# Shaping a nanobody against an HxlR family regulator

A tryptophan stands out at this site on an HxlR family transcriptional regulator from Bacteroidota. It lies on a helical surface alongside tyrosines and basic residues, bordered by a short loop.

Target sequence: MIPQEKDCSKAMLSIKDALEAVSGNWKLLILYALCSGPKRFTELKKEVIGITDKTLARELKNLQADKLISRHVYDKTPILIEYQITDHGRSLNKVLYELWNWGLSHRREVIG

Starting nanobody: EVQLVESGGGLVQAGGSLRLSCVASGITSGLIWMAWYRQPPGNERDWVATILGDKLYYADSVKGRFTVSRDNAKNTLYLQMNSLEPEDTATYYCWDMINDIWGQGTLVTVSS

Computed backbone of the complex, before any changes:
């Protein structure tokens, strides 16, 4: 829902903040992969097709900094490190779903 | 608005089975992005299983013992739990991932 006209500059700031949190080719795809449970780095690398190790590591750090995911270290043999979506990250699921739907509609419009 | 009500929990002996139900009302998406979580006493919520469209995902600790299904005609998500262990004792929650709505939970107690 777009805010009222008297709040236009405030609405643009809110949209800009959202774009900064999820912009780029990879952040939303990583969040989508985490919808099916916690993942190790190698599992995320496999599921997010085309991402490099360097890029995945950078995106995970950025997503952690924005509090959208958390990194958990479990004392196992070998040590288990997993990434999980946070409560704040889960609030983006509706955005993901709407983007997914719009993307399908957009593709039909452009490609037919 | 989406509301979720879990039921089917109770006391069961180790090795037993239970089927949990999550009845949804106000569903706009047809139960396509749903999950089960559980909260053991004194612990944080743990991921149990996720359904994303027609894909099913399970935590390693429940794989082979638990099965998720849904009946869209009844707007109900199910968790069939077999070969229950005392470690499965928890309050079980269903989660509508799109709307970020949680049920109130149903308690499962597995006695040895």
């Amino acid at each position: 829902m777009i805010p009222q006209e008297k709040d236009c500059s405030k609405a643009m700031l809110s949209i800009k903040d959202a774009l900064e949190a999820v912009s780029g080719n990879w952040k939303l795809l990583i969040l989508y992969a985490l919808c099916s449970g916690p993942k190790r780095f190698t599992e995320l690398k496999k599921e997010v097709i085309g991402i490099t190790d360097k890029t995945l590591a950078r995106e995970l750090k950025n997503l952690q900094a924005d509090k959208l995911i958390s990194r958990h270290v479990y004392d196992k043999t070998p040590i288990l490190i997993e990434y999980q979506i946070t409560d704040h990250g889960r609030s983006l699921n509706k955005v993901l779903y709407e983007l997914w739907n719009w993307g399908l509609s957009h593709r039909r419009e452009v490609i037919g | 608005e989406v509301q979720l009500v879990e039921s089917g929990g109770g006391l069961v002996q180790a090795g037993g089975s239970l089927r949990l139900s999550c009845v949804a009302s106000g569903i706009t998406s047809g139960l396509i992005w749903m999950a089960w979580y559980r909260q053991p006493p004194g612990n944080e919520r743990d991921w149990v299983a996720t359904i994303l469209g027609d894909k099913l995902y399970y935590a390693d600790s429940v794989k082979g013992r638990f099965t998720v299904s849904r009946d869209n005609a009844k707007n109900t998500l199910y968790l069939q739990m077999n070969s229950l262990e005392p470690e499965d004792t928890a309050t079980y929650y269903c989660w509508d991932m799109i709307n970020d709505i949680w049920g109130q939970g149903t308690l499962v107690t597995v006695s040895s």

Every structure here, and every gain, loss or neutral effect, is a computational estimate rather than a measurement. Numbering runs sequentially along each chain and follows no antibody scheme. All mutations are in the binder, and each mutant is compared with the parent sequence, the best design so far.

At the start, the binder's CDR1 rests on target Tyr32, Leu96 and Tyr97. CDR2 and framework Trp47 cover target Cys35 and the Ser36–Pro38 loop, while CDR3 follows the helix from target Arg90 to Tyr97.

## Tyr57Ser/Ile98Phe/Asp100Leu

Does this mutant gain or lose predicted affinity? It loses a great deal. In the parent, binder Tyr57 packs against target Ser36, binder Ile98 lies on target Lys94 and Tyr97, and binder Asp100 grazes target Arg90. The mutant has no reliable placement, so the responsible mutation is unknown.

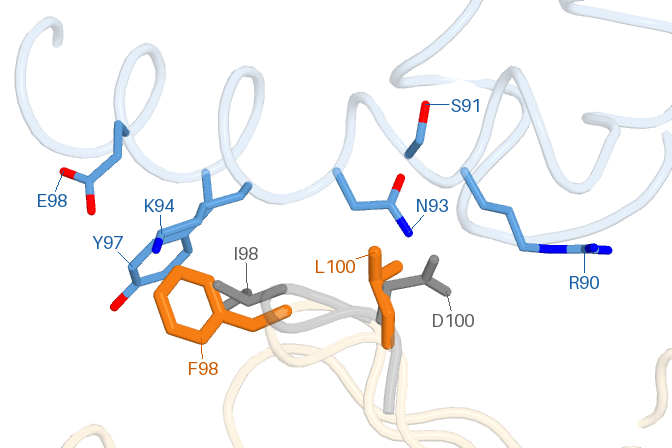
Ile98Phe and Asp100Leu near target Arg90, Lys94 and Tyr97, with old side chains gray, new ones orange and target residues blue. In every panel, a dashed line is a polar contact in that particular model; a bond that most other predictions lack is treated as absent in the text.

## Ser29Lys

What does Ser29Lys do to predicted binding? It enhances it. Serine at this CDR1 position hardly reaches target Tyr97, whereas lysine packs against it, probably by laying its long hydrocarbon stem on the ring. This mutant becomes the parent.

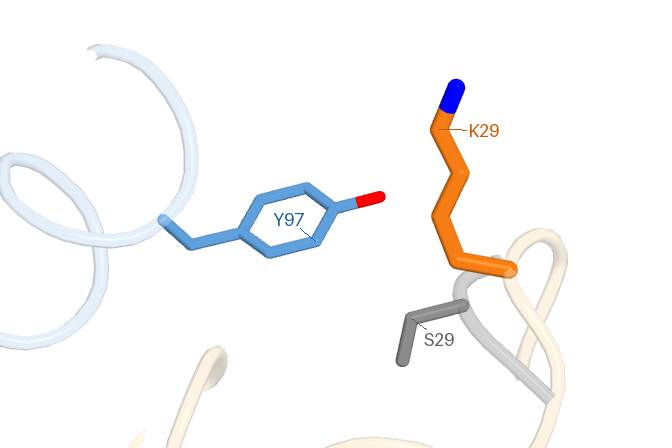
Ser29Lys beside target Tyr97.

## Ile32Asp/Trp95Asp/Ile98Val

How do these mutations alter modelled recognition of the target? Recognition improves. In CDR3, Asp95 replaces tryptophan's packing on target Arg90 with a salt bridge, and Val98 reaches target Lys94 as well as Tyr97. In CDR1, Asp32 keeps isoleucine's contact with target Tyr97 and adds a hydrogen bond.

Binder Asp100 now also pairs with target Arg90, binder Trp102 packs against that arginine, and binder Lys29 forms a salt bridge with target Glu98. Binder Met97 loses its backbone hydrogen bond to target Asn93. Better charge pairing may explain the gain, though no mutation is isolated. All three carry forward.

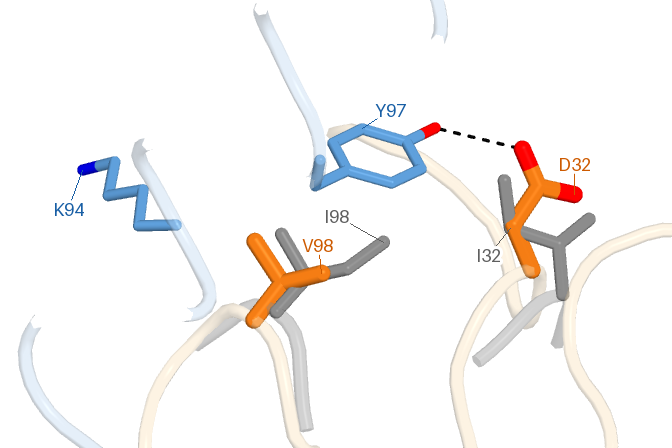
Ile98Val and Ile32Asp near target Lys94 and Tyr97.

## Asp95Trp/Val98Glu/Asp100Tyr

True or false: this mutant is predicted to bind more weakly? True, much more weakly, and it has no dependable pose. Aromatic rings replace the CDR3 aspartates that pair with target Arg90, while a charge replaces the valine resting on target Lys94 and Tyr97. Any of these could contribute.

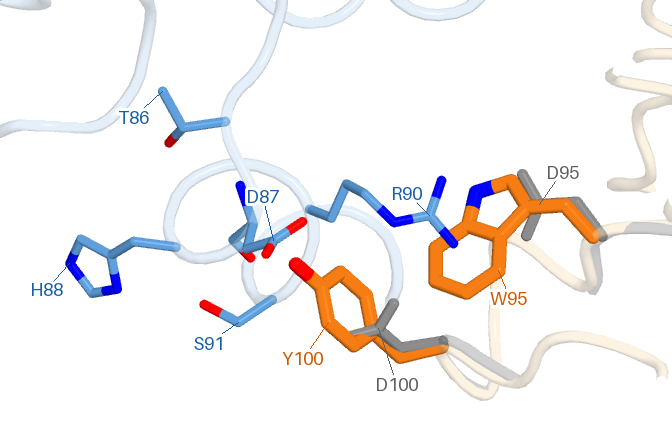
Asp100Tyr and Asp95Trp, laid onto the parent's pose, near target Asp87, Arg90 and Ser91.

## Asp32Ile/Trp33Phe/Met97Phe

Do these substitutions tend to improve or spoil predicted binding? They spoil it badly. In the parent, binder Asp32 hydrogen-bonds to target Tyr97, binder Trp33 spans target Tyr32, Leu96, Tyr97 and Trp100, and binder Met97 covers target Cys35. The mutant cannot be placed with confidence, so its own contacts offer no explanation.

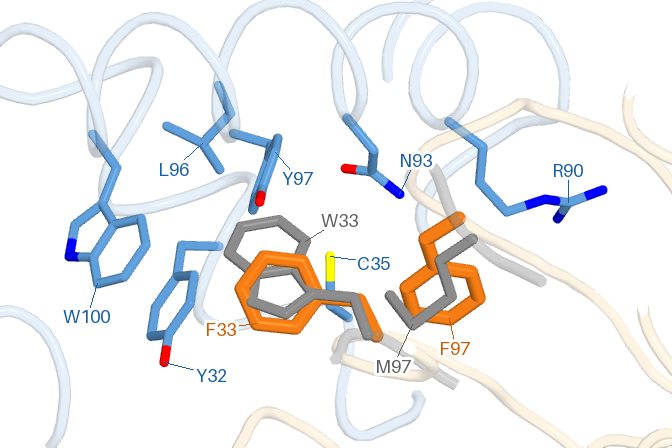
Trp33Phe and Met97Phe among target Tyr32, Cys35, Leu96, Tyr97 and Trp100.

## Gly53Val/Asp54Gly/Asp100Asn

Is this mutant expected to gain or lose affinity? It gains affinity. In CDR2, Gly53 only brushes target Trp100, but valine packs against both that ring and target Tyr32, plausibly filling a hydrophobic gap. Binder position 54 has no lasting contact either way, and binder Asn100 holds target Arg90 by a hydrogen bond in place of a salt bridge.

Binder Met97 regains its backbone bond to target Asn93. Meanwhile, binder Asp32 leaves target Tyr97, and binder Lys29 loses its salt bridge to target Glu98. The three mutations share the credit and enter the parent together.

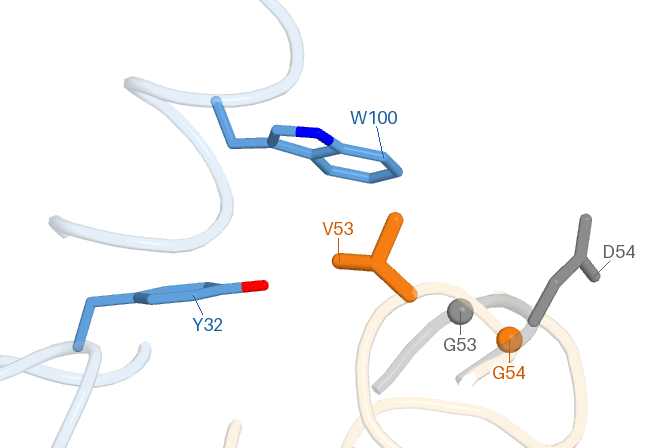
Gly53Val and Asp54Gly with target Tyr32 and Trp100.

## Tyr57Gly/Asp95Ala/Val98Thr

What do these mutations do to computed binding? They impair it severely. Binder Gly57 scarcely touches target Ser36, and binder Ala95 gives up the salt bridge to target Arg90, although binder Thr98 keeps valine's partners. Binder Trp33 shifts from target Tyr32 and Trp100 toward Cys35 and Asn93. Binder Asp32 regains its hydrogen bond to target Tyr97 as binder Lys29 leaves that ring. The damage may be spread across the interface.

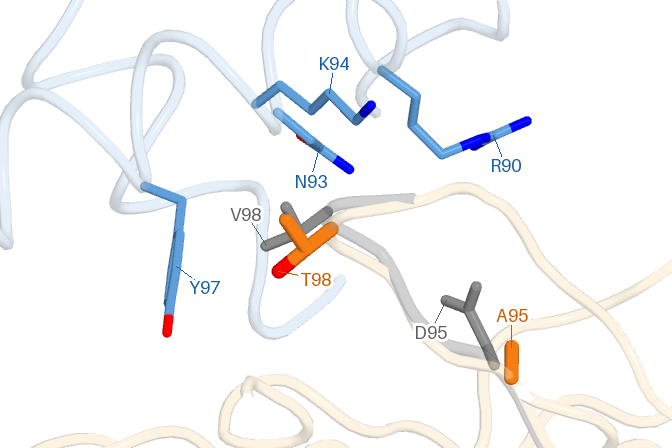
Val98Thr and Asp95Ala near target Arg90, Lys94 and Tyr97.

## Lys29Ser/Val53Gly/Asn100Asp

How does restoring these starting residues change predicted recognition? Recognition worsens. Binder Ser29 still packs on target Tyr97 and adds a backbone hydrogen bond, and binder Asp100 recovers its salt bridge to target Arg90. Binder Gly53, however, gives up valine's packing on target Tyr32 and Trp100. That loss may outweigh the polar gains.

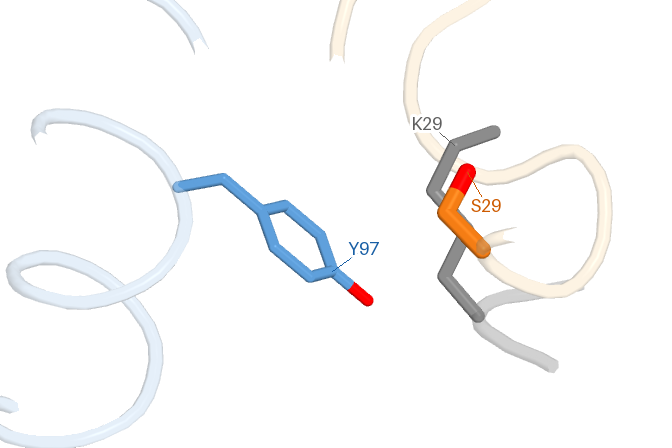
Lys29Ser next to target Tyr97.

## Asp96Ala

True or false: Asp96Ala weakens predicted binding? False; binding barely shifts. This CDR3 aspartate only skims target Arg90, and alanine makes no steady contact. Binder Met97 exchanges its backbone hydrogen bond to target Asn93 for packing. The acid seems to contribute little, and the parent stays as it is.

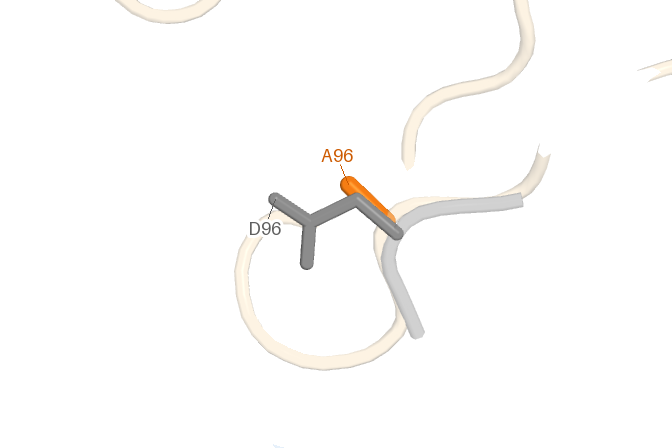
Asp96Ala, with no target residue close enough to be drawn.

## Trp33Ile

Is Trp33Ile expected to help or harm binding? It harms it greatly. The CDR1 tryptophan spans target Tyr32, Leu96, Tyr97 and Trp100, while isoleucine reaches only Tyr97. Binder Val53 also loses target Tyr32, and new packing of binder Asn100 on target Arg90 does not compensate. This patch appears to need a broad ring as well as hydrophobicity.

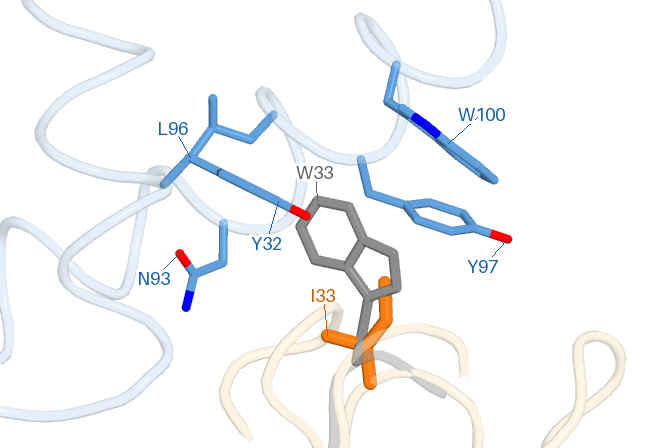
Trp33Ile facing target Tyr32, Leu96, Tyr97 and Trp100.

## Met97Ser

Does Met97Ser raise or lower modelled affinity? It lowers it. The CDR3 methionine packs against target Cys35 while its backbone bonds to target Asn93. Serine hydrogen-bonds to and packs on that asparagine but no longer reaches the cysteine, which suggests that a long nonpolar side chain is useful here.

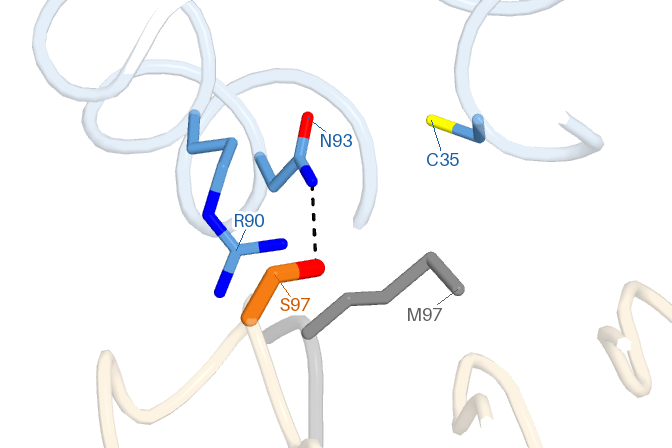
Met97Ser near target Cys35, Arg90 and Asn93.

## Lys29Tyr/Trp33Phe/Val98Leu

What effect do these mutations have on predicted binding? They impair it sharply. Binder Tyr29 stays on target Tyr97, and binder Leu98 trades target Lys94 for Asn93. Binder Phe33 keeps only target Tyr97, and binder Val53 loses target Tyr32. The resemblance to Trp33Ile suggests that even phenylalanine is too small, though the accompanying mutations may matter too.

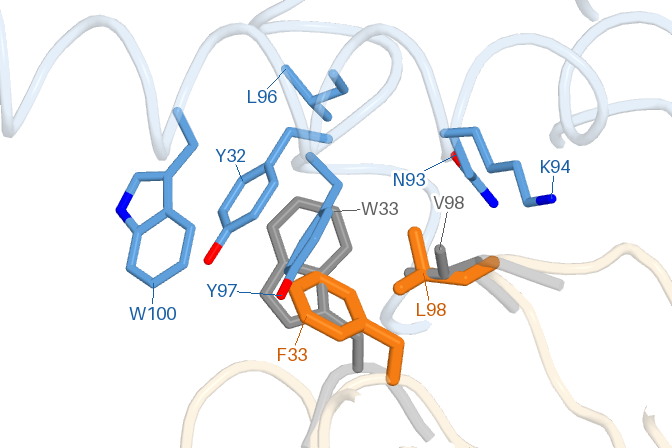
Trp33Phe and Val98Leu near target Tyr32, Lys94, Tyr97 and Trp100.

## Val53Ala/Lys55Arg/Asp95Trp

How does this combination affect computed recognition? Recognition becomes far worse. Binder Ala53 keeps target Trp100 but loses target Tyr32, and binder position 55 still has no stable contact. Binder Trp95 packs on target Arg90 without a salt bridge, while binder Asn100 and Trp102 both let go of it. Dismantling this cluster is a likely contributor.

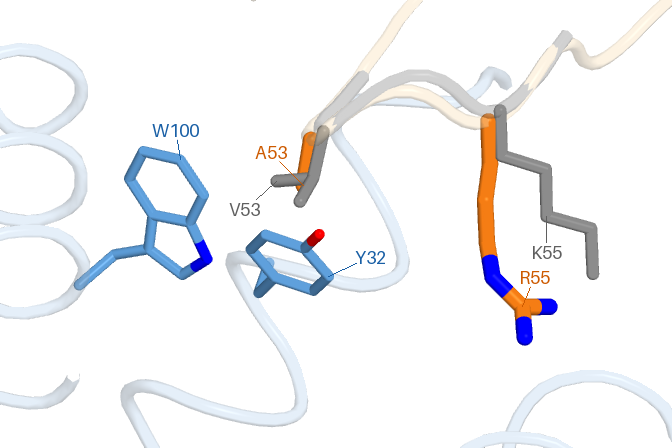
Val53Ala and Lys55Arg with target Tyr32 and Trp100.

## Lys29Gly/Val53Ala/Val98Phe

True or false: these mutations make the nanobody a weaker binder in the model? True, by a wide margin. Binder Gly29 and Ala53 make no steady contacts, while binder Phe98 keeps target Lys94 and Tyr97. Binder Trp33 leaves target Tyr32, Leu96 and Trp100 for Asn93. Binder Asn99 gains a hydrogen bond to target Lys94 and binder Asn100 packs on target Arg90, but these apparently cannot replace the lost hydrophobic contacts.

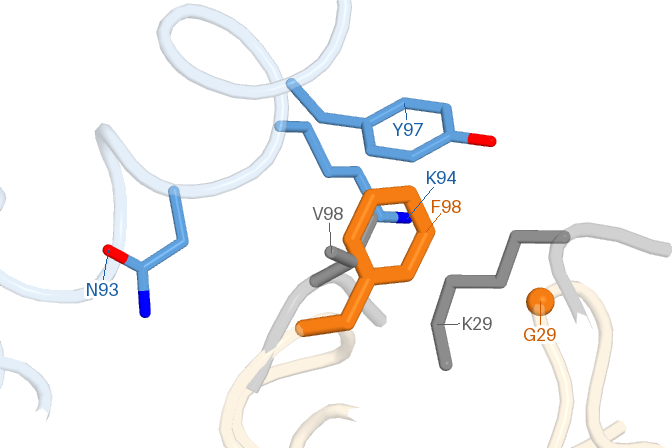
Val98Phe and Lys29Gly near target Asn93, Lys94 and Tyr97.

## Val53Met

Does Val53Met tend to improve or spoil modelled binding? It tends to spoil it. Methionine retains target Trp100 but loses target Tyr32, and binder Trp33 also loses target Trp100. Compact, branched valine may fit between the rings without disturbing the binder's tryptophan.

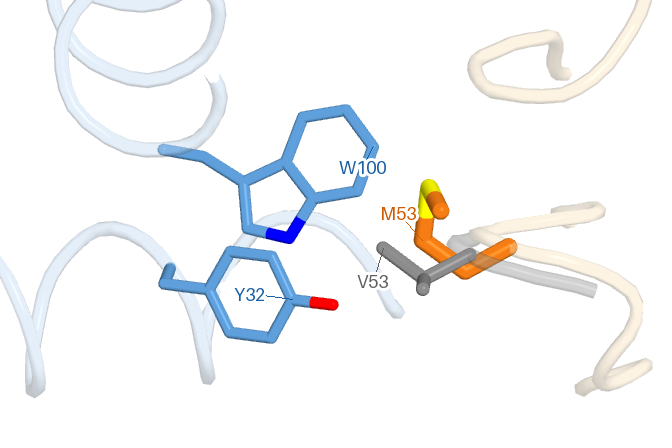
Val53Met beside target Tyr32 and Trp100.

## Asp95Arg

Does the Asp95Arg mutant gain or lose computed affinity? It loses heavily. The new arginine packs on target Arg90, but like charges now meet where there was a salt bridge. Binder Asn100 and Trp102 lose their hold on that residue too. Repulsion and loss of the charge pair probably both contribute.

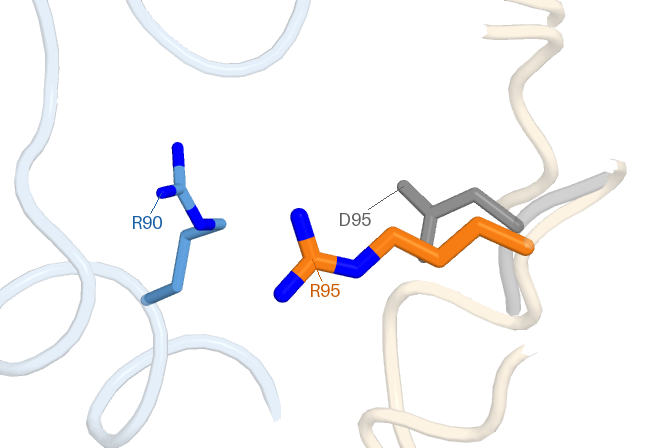
Asp95Arg facing target Arg90.

## Val98Trp

What is Val98Trp predicted to do to binding? It impairs it strongly. The new tryptophan keeps target Lys94 and Tyr97, but binder Trp33 moves off target Tyr32, Leu96 and Trp100 toward Asn93, as in the mutant carrying Phe98. Binder Lys29 gains a hydrogen bond to target Tyr97, and binder Leu52 reaches target Ser36. Bulk here seems to push the binder out of register.

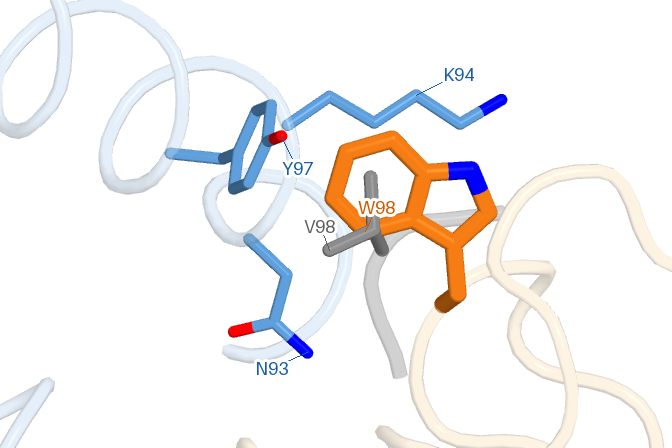
Val98Trp against target Asn93, Lys94 and Tyr97.

## Thr50Asp/Leu52Ile/Tyr57Phe

How do these CDR2 mutations alter predicted recognition? It worsens drastically, and no trustworthy pose emerges. In the parent, binder Thr50 hydrogen-bonds to the backbone of target Cys35, binder Leu52 packs on target Tyr32 and Cys35, and binder Thr50 and Tyr57 touch target Ser36. A charge beside that backbone could be costly, but the effects cannot be separated.

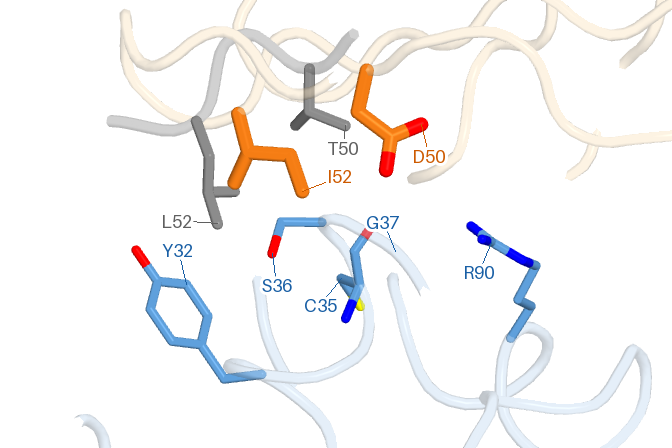
Leu52Ile and Thr50Asp near target Tyr32, Cys35 and Ser36.

## What this target wants from a binder

The best design carries Ser29Lys/Ile32Asp/Gly53Val/Asp54Gly/Trp95Asp/Ile98Val/Asp100Asn. It is predicted to bind far better than the starting nanobody, with a confidently modelled interface.

Final sequence: EVQLVESGGGLVQAGGSLRLSCVASGITKGLDWMAWYRQPPGNERDWVATILVGKLYYADSVKGRFTVSRDNAKNTLYLQMNSLEPEDTATYYCDDMVNNIWGQGTLVTVSS

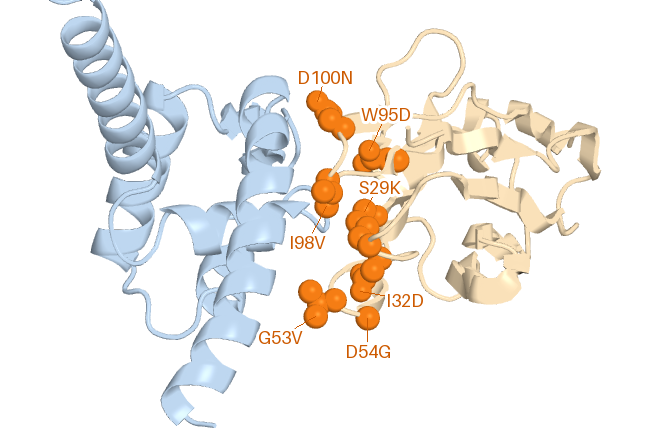
The whole final complex, with the target pale blue, the binder pale orange and side chains that differ from the start as orange spheres.

The predictions favor a broad tryptophan at binder position 33 and a compact valine at 53 to cover the patch formed by target Tyr32, Leu96, Tyr97 and Trp100. Against target Arg90, they favor an acid at binder position 95, accompanied by hydrogen bonding from binder Asn100 and packing from binder Trp102.

Along the helix, they favor binder Lys29 on target Tyr97, a small nonpolar residue such as valine at binder position 98, and the long binder Met97 reaching target Cys35. Binder Trp47, Thr50, Leu52 and Tyr57 cover that cysteine and the adjoining loop, although none is tested alone.

The predictions argue against shrinking binder Trp33 or Met97, lengthening binder Val53, placing a large ring at binder position 98, or setting a positive charge at binder position 95 opposite target Arg90.